The target is an amino acid-binding protein from Bacillales.

Target sequence: MKLEILDSTFSVIKLSPTETVPSWATNCDVFSITRTDEELSIVCPSECLSTNGELKEVENDWKCIKVEGILDFGLTGILASLANPLAENKISIFAISTFNTDYLLVKNHSIEKAKSVLENAGHTFI

Starting minibinder sequence: GKRLRVFLQFRQDFDEDDPNDRAPASAILRFVDDDGNVEIVTFSATEPNAEVPDFLAFVLRFAAARAAAQ

Predicted complex (target, then binder):
């Protein structure tokens, strides 16, 4: 696959499942928000955090790898072809599918290793 | 027939200081039909050392089976 490392650094935030989505979470070009009965999970560029309050569960310093192009609907092996090599090399991953494509987050300190692992698996970076 | 769209969110963490100590993998599937109805199914590996390829393969097989049942 052709892959792109996005310029921004991302944060992963966990809030109570009953909280209202904060306005800062959607005031950015790229974000992901997932609510379950256990959590309200937010992924966004770190610069979009505009809270002066204490966020108790925040994970900073994620980098995002975007799959270039528009992918078919339905299940494919694309996420597996990315996630499996990284997991075999003990790299923490957080993957999100969208309508058009997939996004894979890795910690900033792992981005160069992740790039090498994915290149060795047959992917290319633009 | 209705078309069922499937969206996946998947996570696996590793402790680089202790390769035997890792968090369970987790996944969220969202199934969206043509009428806009949404079903959410969540998975968590109950064993910290569960193999990621096996867990992810299971989640993907579940999603494919659900989509086929429409």
């Amino acid at each position: 696959m052709k892959l792109e490392i996005l310029d921004s650094t991302f944060s992963v935030i966990k809030l109570s499942p009953t909280e209202t989505v904060p306005s800062w979470a959607t005031n950015c070009d790229v974000f992901s928000i997932t609510r379950t009965d256990e959590e309200l999970s937010i992924v966004c560029p770190s610069e979009c955090l505009s809270t002066n309050g204490e966020l108790k569960e925040v994970e900073n310093d994620w980098k995002c790898i975007k799959v270039e192009g528009i992918l078919d609907f339905g299940l494919t092996g694309i996420l597996a072809s990315l996630a499996n090599p990284l997991a075999e090399n003990k790299i923490s991953i957080f993957a999100i599918s969208t309508f058009n494509t997939d996004y894979l987050l890795v910690k900033n300190h792992s981005i160069e290793k992740a790039k090498s692992v994915l290149e060795n698996a047959g992917h290319t970076f633009i | 027939g209705k078309r069922l769209r499937v969206f996946l969110q998947f996570r696996q963490d590793f402790d680089e200081d202790d390769p035997n100590d890792r968090a369970p993998a987790s996944a969220i599937l969202r199934f969206v039909d043509d009428d806009g109805n949404v079903e959410i199914v969540t998975f968590s590996a109950t064993e910290p050392n569960a193999e990621v390829p096996d867990f992810l393969a299971f989640v993907l097989r579940f999603a494919a089976a659900r989509a086929a049942a429409q």

Every structure and binding effect described here is a computer prediction, not a measurement.

Trial 1. Does changing the binder's phenylalanine 7 to isoleucine, glutamine 12 to asparagine and phenylalanine 14 to tyrosine weaken or strengthen binding?

Prediction: It weakens binding. Originally, binder Phe7 rests against target Thr98 and Phe99, Gln12 pairs its backbone with target Ile93, and Phe14 nestles against target Ala87, Lys90 and Ile91. The variant cannot be placed reliably, and no single substitution can be blamed.

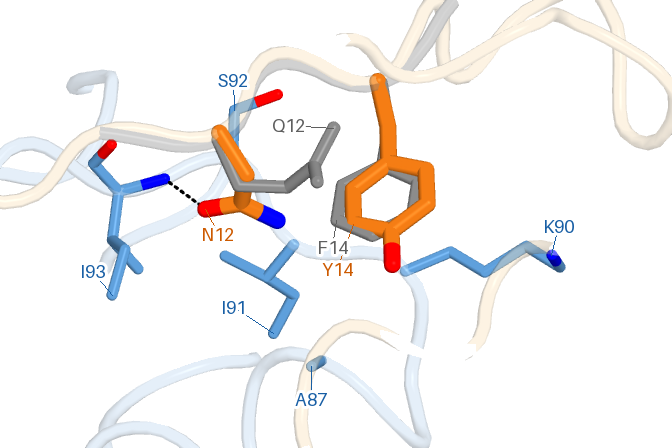
Phenylalanine 14 to tyrosine and glutamine 12 to asparagine, with old side chains gray, new ones orange, and target residues including Ala87, Lys90 and Ile93 blue. Dashes in these pictures mark polar contacts in a single prediction; the text goes by what most predictions agree on, which may be fewer bonds.

Trial 2. Is changing arginine 5 to aspartate, phenylalanine 7 to alanine and isoleucine 40 to valine a gain, a loss or neutral for binding?

Prediction: Neutral. Binder positions 5 and 7 give up their packing against target Phe73, Thr98 and Phe99, while binder Val40 and Phe10 gain contact with target Thr36 and Ala95. The lost packing may be dispensable or compensated.

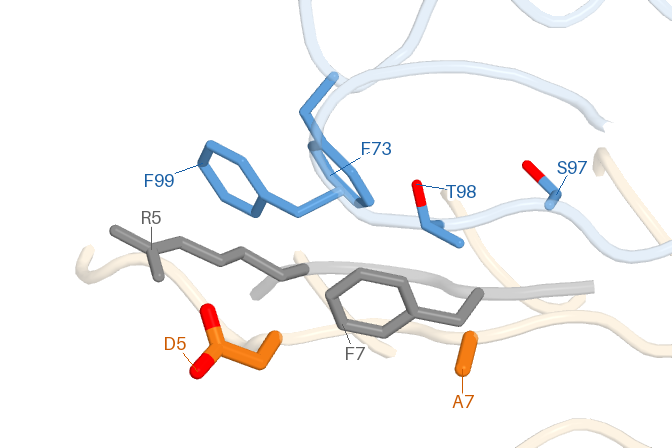
Phenylalanine 7 to alanine and arginine 5 to aspartate, with target Phe73, Thr98 and Phe99.

Trial 3. Does changing arginine 5 to tyrosine and glutamine 12 to phenylalanine hurt binding?

Prediction: No, binding is essentially unchanged. Binder Tyr5 still meets target Phe99. Binder Phe12 adds packing around target Ala87 and keeps the backbone hydrogen bond to Ile93, which needs no particular side chain.

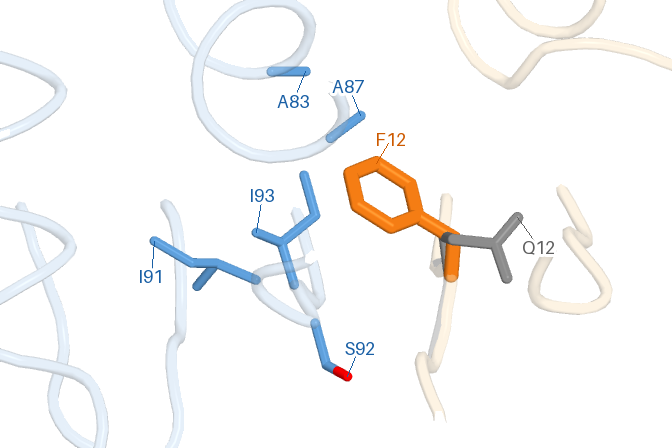
Glutamine 12 to phenylalanine, with target Ala87, Ser92 and Ile93.

Trial 4. Does changing arginine 5 to glutamine and leucine 60 to lysine weaken or strengthen binding?

Prediction: It weakens binding greatly. Leu60, in the binder's helix, originally lies against target Leu75. A charge may suit that nonpolar neighbor poorly, but the variant has no dependable placement, and position 5 changes too.

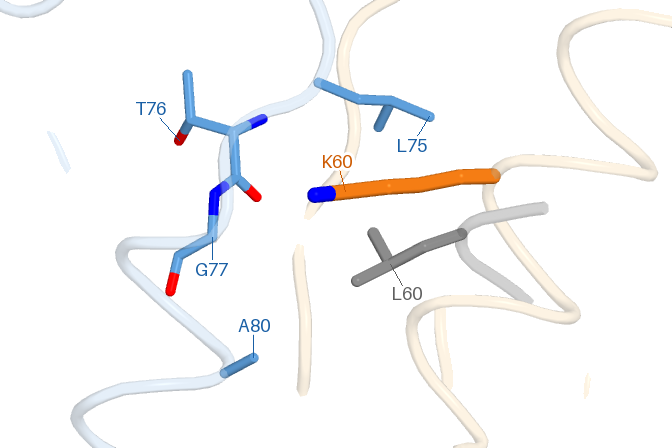
Leucine 60 to lysine, overlaid on the earlier pose, with target Leu75, Thr76 and Ala80.

Trial 5. Is changing phenylalanine 7 to leucine, aspartate 13 to glutamine and phenylalanine 14 to asparagine a gain, a loss or neutral?

Prediction: A large loss. Binder Asp13 only grazes the target, whereas Phe14 covers target Ala87, Lys90 and Ile91. Trading that ring for a small polar group is a plausible cause, though the new complex is too uncertain to confirm it.

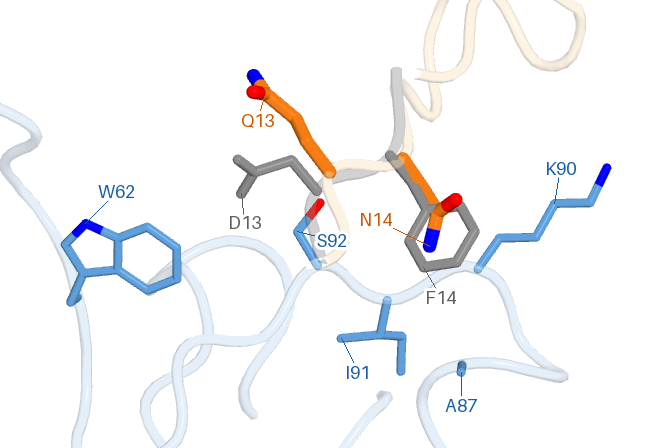
Phenylalanine 14 to asparagine and aspartate 13 to glutamine, with target Trp62, Ala87 and Lys90.

Trial 6. Does changing arginine 5 to tyrosine, phenylalanine 7 to isoleucine and glutamine 9 to arginine hurt binding?

Prediction: Yes, severely. Binder Gln9 hydrogen-bonds to target Thr34 and leans on Phe94, where a longer, charged arginine may not fit. No trustworthy pose emerges, and Ile7, also present in trial 1, remains a suspect.

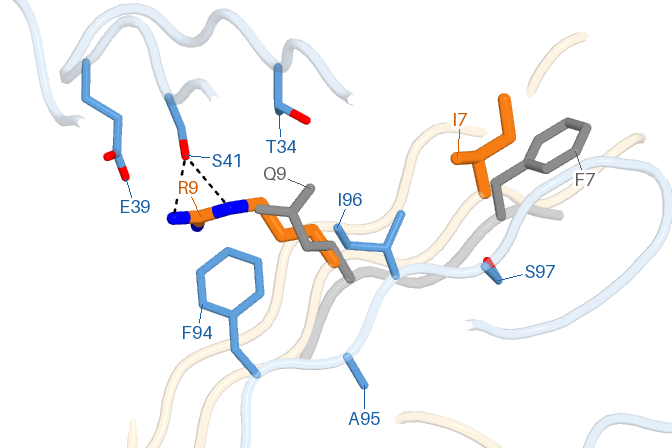
Glutamine 9 to arginine and phenylalanine 7 to isoleucine, with target Thr34, Phe94 and Ser97.

Trial 7. Does changing phenylalanine 10 to lysine and phenylalanine 14 to leucine weaken or strengthen binding?

Prediction: It weakens binding sharply. The binder loses the rings that cover target Ile93 and the patch around Ile91. Reduced hydrophobic contact is a reasonable inference, although the variant's position is unresolved.

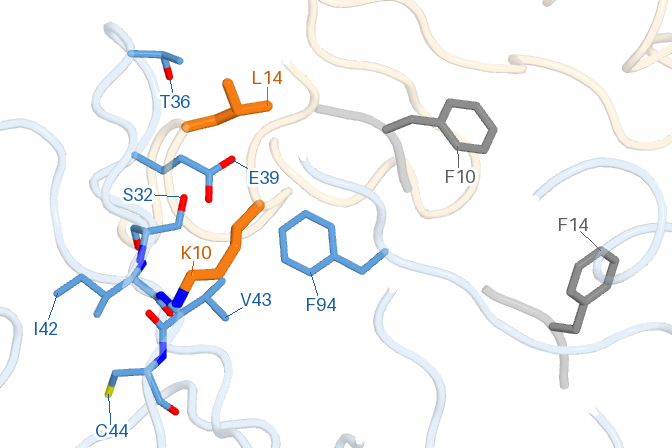
Phenylalanine 10 to lysine and phenylalanine 14 to leucine, overlaid on the earlier pose, with target Ile42, Val43 and Phe94.

Trial 8. Is changing glutamine 9 to asparagine, isoleucine 28 to tyrosine and valine 52 to serine a gain, a loss or neutral?

Prediction: A loss. The shorter binder Asn9 might not reach target Thr34, and Ser52 offers less nonpolar surface than valine to target Ala87. Without a reliable complex, both ideas are tentative.

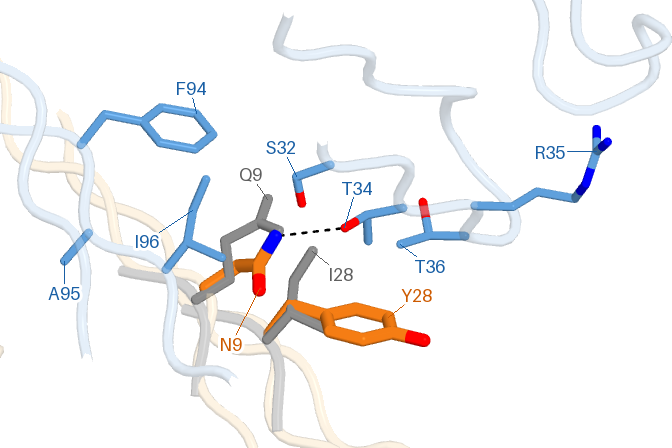
Glutamine 9 to asparagine and isoleucine 28 to tyrosine, with target Thr34, Thr36 and Phe94.

Trial 9. Does changing leucine 56 to arginine and leucine 60 to asparagine hurt binding?

Prediction: No, it holds about steady. The leucines originally touch target Ala80 and Leu75. The binder shifts, bringing Arg56 against target Gly77 while Asn60 brushes target Thr76. Position 60 therefore need not be hydrophobic, despite trial 4. The starting sequence remains the best design so far.

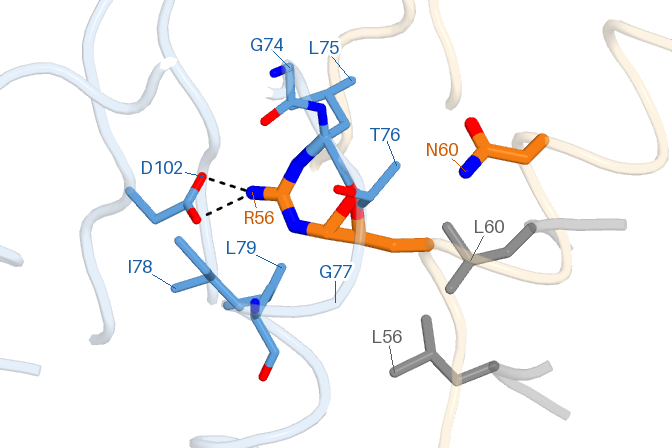
Leucine 56 to arginine and leucine 60 to asparagine, with the old binder overlaid on the new pose near target Leu75, Thr76 and Gly77.

Trial 10. Does changing phenylalanine 10 to tyrosine and proline 19 to aspartate weaken or strengthen binding?

Prediction: It strengthens binding. Binder Tyr10 preserves the ring contact with target Ile93 and the backbone bond to Ala95, while Asp19 makes no lasting contact. Binder Ile28 now settles against target Thr34 and Thr36, which may contribute. Neither substitution can be credited alone, and both are carried forward.

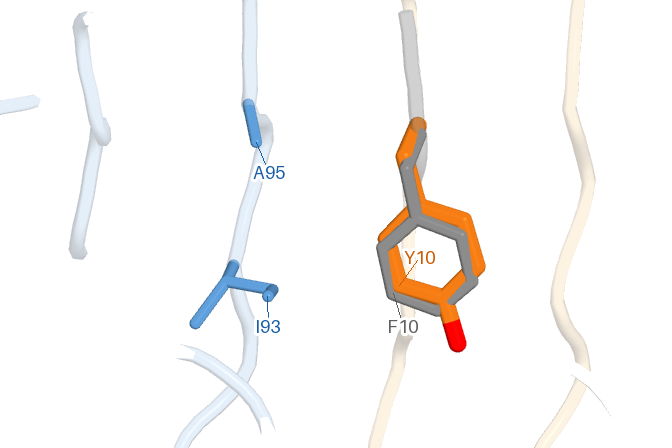
Phenylalanine 10 to tyrosine, with target Ile93 and Ala95.

Trial 11. Is changing aspartate 19 to proline, valine 38 to glutamate and alanine 50 to glycine a gain, a loss or neutral?

Prediction: A gain. None of these positions steadily touches the target before or after. Binder Val6 regains contact with target Leu75, but the contacts explain little else. All three substitutions are kept, and the return to proline shows that Asp19 is not required.

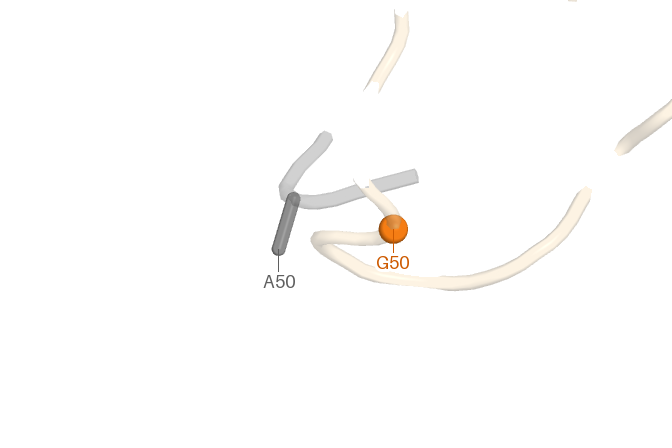
Alanine 50 to glycine, with no target residue near enough to draw.

Trial 12. Does changing arginine 5 to tryptophan, phenylalanine 14 to asparagine and leucine 56 to methionine hurt binding?

Prediction: Yes, greatly. Binder Trp5 still meets target Phe99, and Met56 moves from target Ala80 to Leu79 and Ala83. Binder Asn14 gains a hydrogen bond to the target's Ile91 backbone but leaves Ala87, and binder Val6 and Phe7 lose packing. A polar bond may be a poor replacement for the ring, though that effect is not isolated.

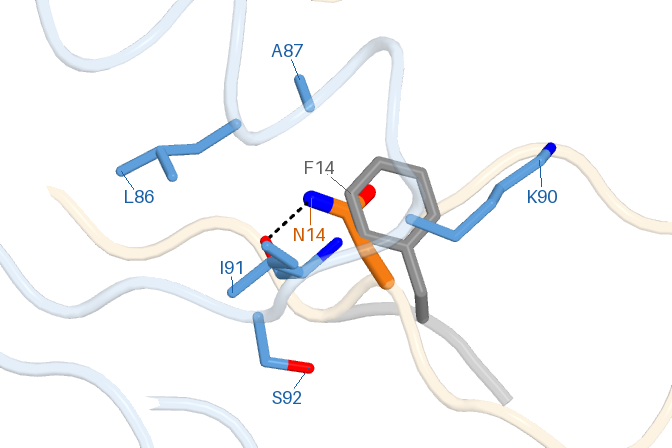
Phenylalanine 14 to asparagine, with target Ala87, Lys90 and Ile91.

Trial 13. Does changing phenylalanine 14 to leucine and leucine 56 to glutamine weaken or strengthen binding?

Prediction: It weakens binding drastically. The variant finds no convincing pose. Leucine may be unable to match a flat ring across target Ala87, Lys90 and Ile91, but putting glutamine beside target Ala80 could also matter.

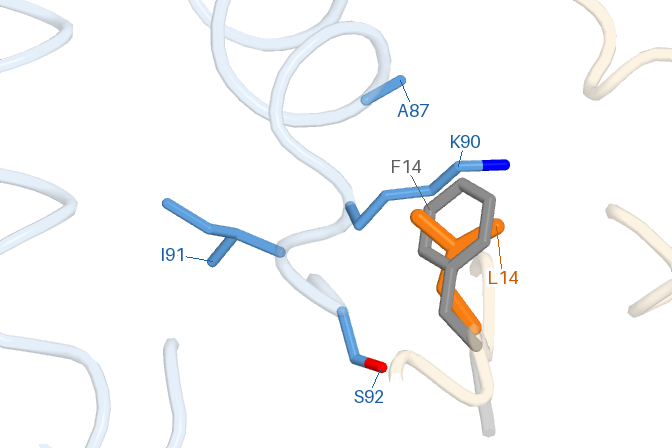
Phenylalanine 14 to leucine, with target Ala87, Lys90, Ile91 and Ser92.

Trial 14. Is changing proline 24 to lysine and glutamate 47 to isoleucine a gain, a loss or neutral?

Prediction: A gain. Neither position holds a target contact, yet binder Gln12 now hydrogen-bonds to the backbones of target Ala83 and Ile91 and touches Ala87. Both substitutions lie in strands, which generally disfavor proline and welcome isoleucine, so a better-formed binder sheet is a possible reason. Both are carried forward.

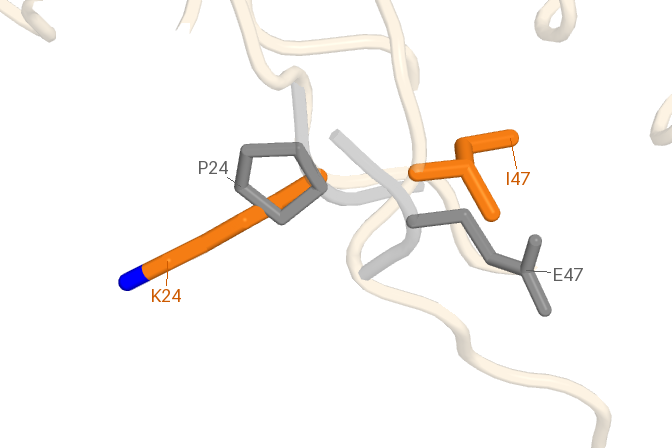
Proline 24 to lysine and glutamate 47 to isoleucine, with no target residue near enough to draw.

Trial 15. Does changing valine 6 to proline, lysine 24 to threonine and arginine 61 to aspartate hurt binding?

Prediction: No, it stays about the same. Binder Val6 by now only skims target Ser97, so proline has little contact to lose. Positions 24 and 61 have no steady contact either way, and these substitutions are not kept.

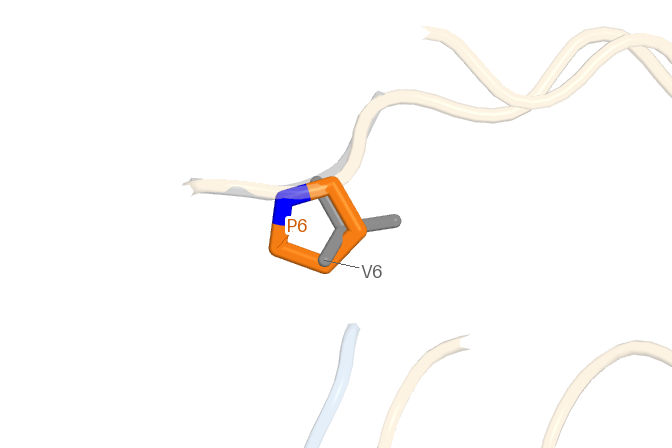
Valine 6 to proline, with no target residue near enough to draw.

Trial 16. Does changing leucine 8 to isoleucine and isoleucine 40 to valine weaken or strengthen binding?

Prediction: Neither; it is steady. Binder Ile8 retains the contact with target Leu79 and the backbone bonds to Ser97, and adds Leu75, as suits a similar hydrophobic side chain. Binder Val40 sheds only marginal contacts. The best design so far stands.

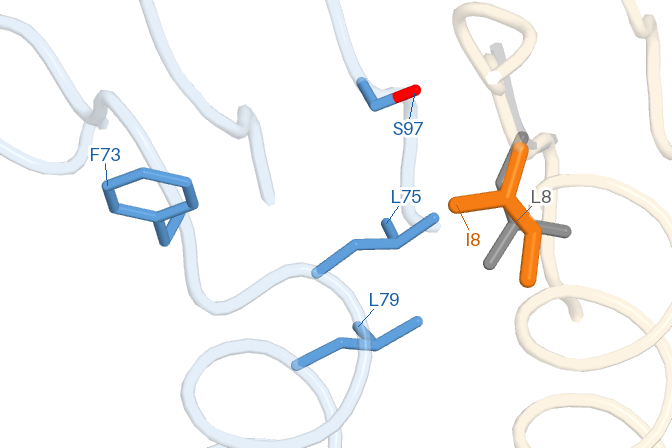
Leucine 8 to isoleucine, with target Leu75, Leu79 and Ser97.

Trial 17. Is changing glutamine 12 to methionine, arginine 22 to glutamate and valine 32 to isoleucine a gain, a loss or neutral?

Prediction: Neutral. Binder Met12 keeps the backbone bond to target Ile93 and trades glutamine's side-chain hydrogen bonds for packing against target Ala83 and Leu86, perhaps an even exchange. Binder Glu22 and Ile32 make no steady contact, while Asp21 gains a salt bridge to target Lys90. The substitutions are not kept.

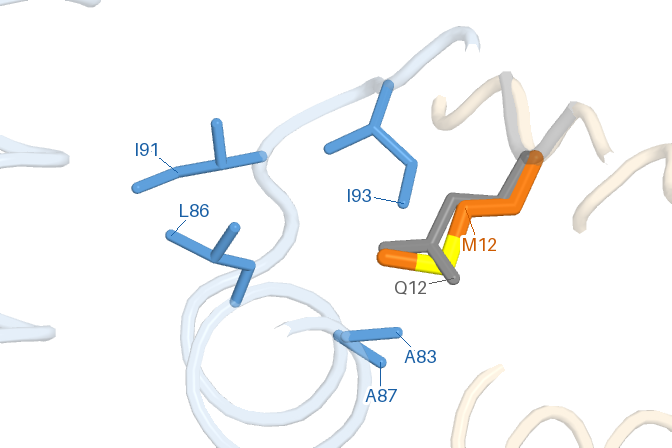
Glutamine 12 to methionine, with target Ala83, Leu86 and Ile93.

The best design overall comes from trial 14 and is predicted to bind far better than the start. Its new residues are Tyr10, Lys24, Glu38, Ile47 and Gly50.

Final sequence: GKRLRVFLQYRQDFDEDDPNDRAKASAILRFVDDDGNEEIVTFSATIPNGEVPDFLAFVLRFAAARAAAQ

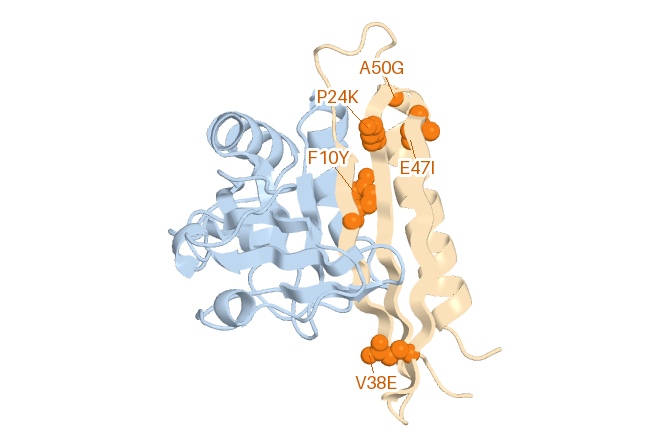
The final complex, with the target pale blue, the binder pale orange and side chains that differ from the start as orange spheres.

The predictions favor a binder strand whose positions 8, 10 and 12 pair backbones with target Ser97, Ala95 and Ile93. Position 8 suits leucine or isoleucine, position 10 suits an aromatic ring, and position 12 accepts glutamine, methionine or phenylalanine. Between them, binder Gln9 hydrogen-bonds to target Thr34, and Arg11, never varied, forms a salt bridge with target Glu59. Binder Phe14 covers target Ala87, Lys90 and Ile91, with further nonpolar contact from binder Ile28, Val52, Pro53 and Leu56.

The predictions argue against replacing binder Phe14 or Gln9, or putting lysine at 10 or 60, although each such loss involves other substitutions too. Extra contacts do not guarantee a predicted gain. The favored designs preserve the central strand's chemistry while adjusting positions that scarcely touch the target.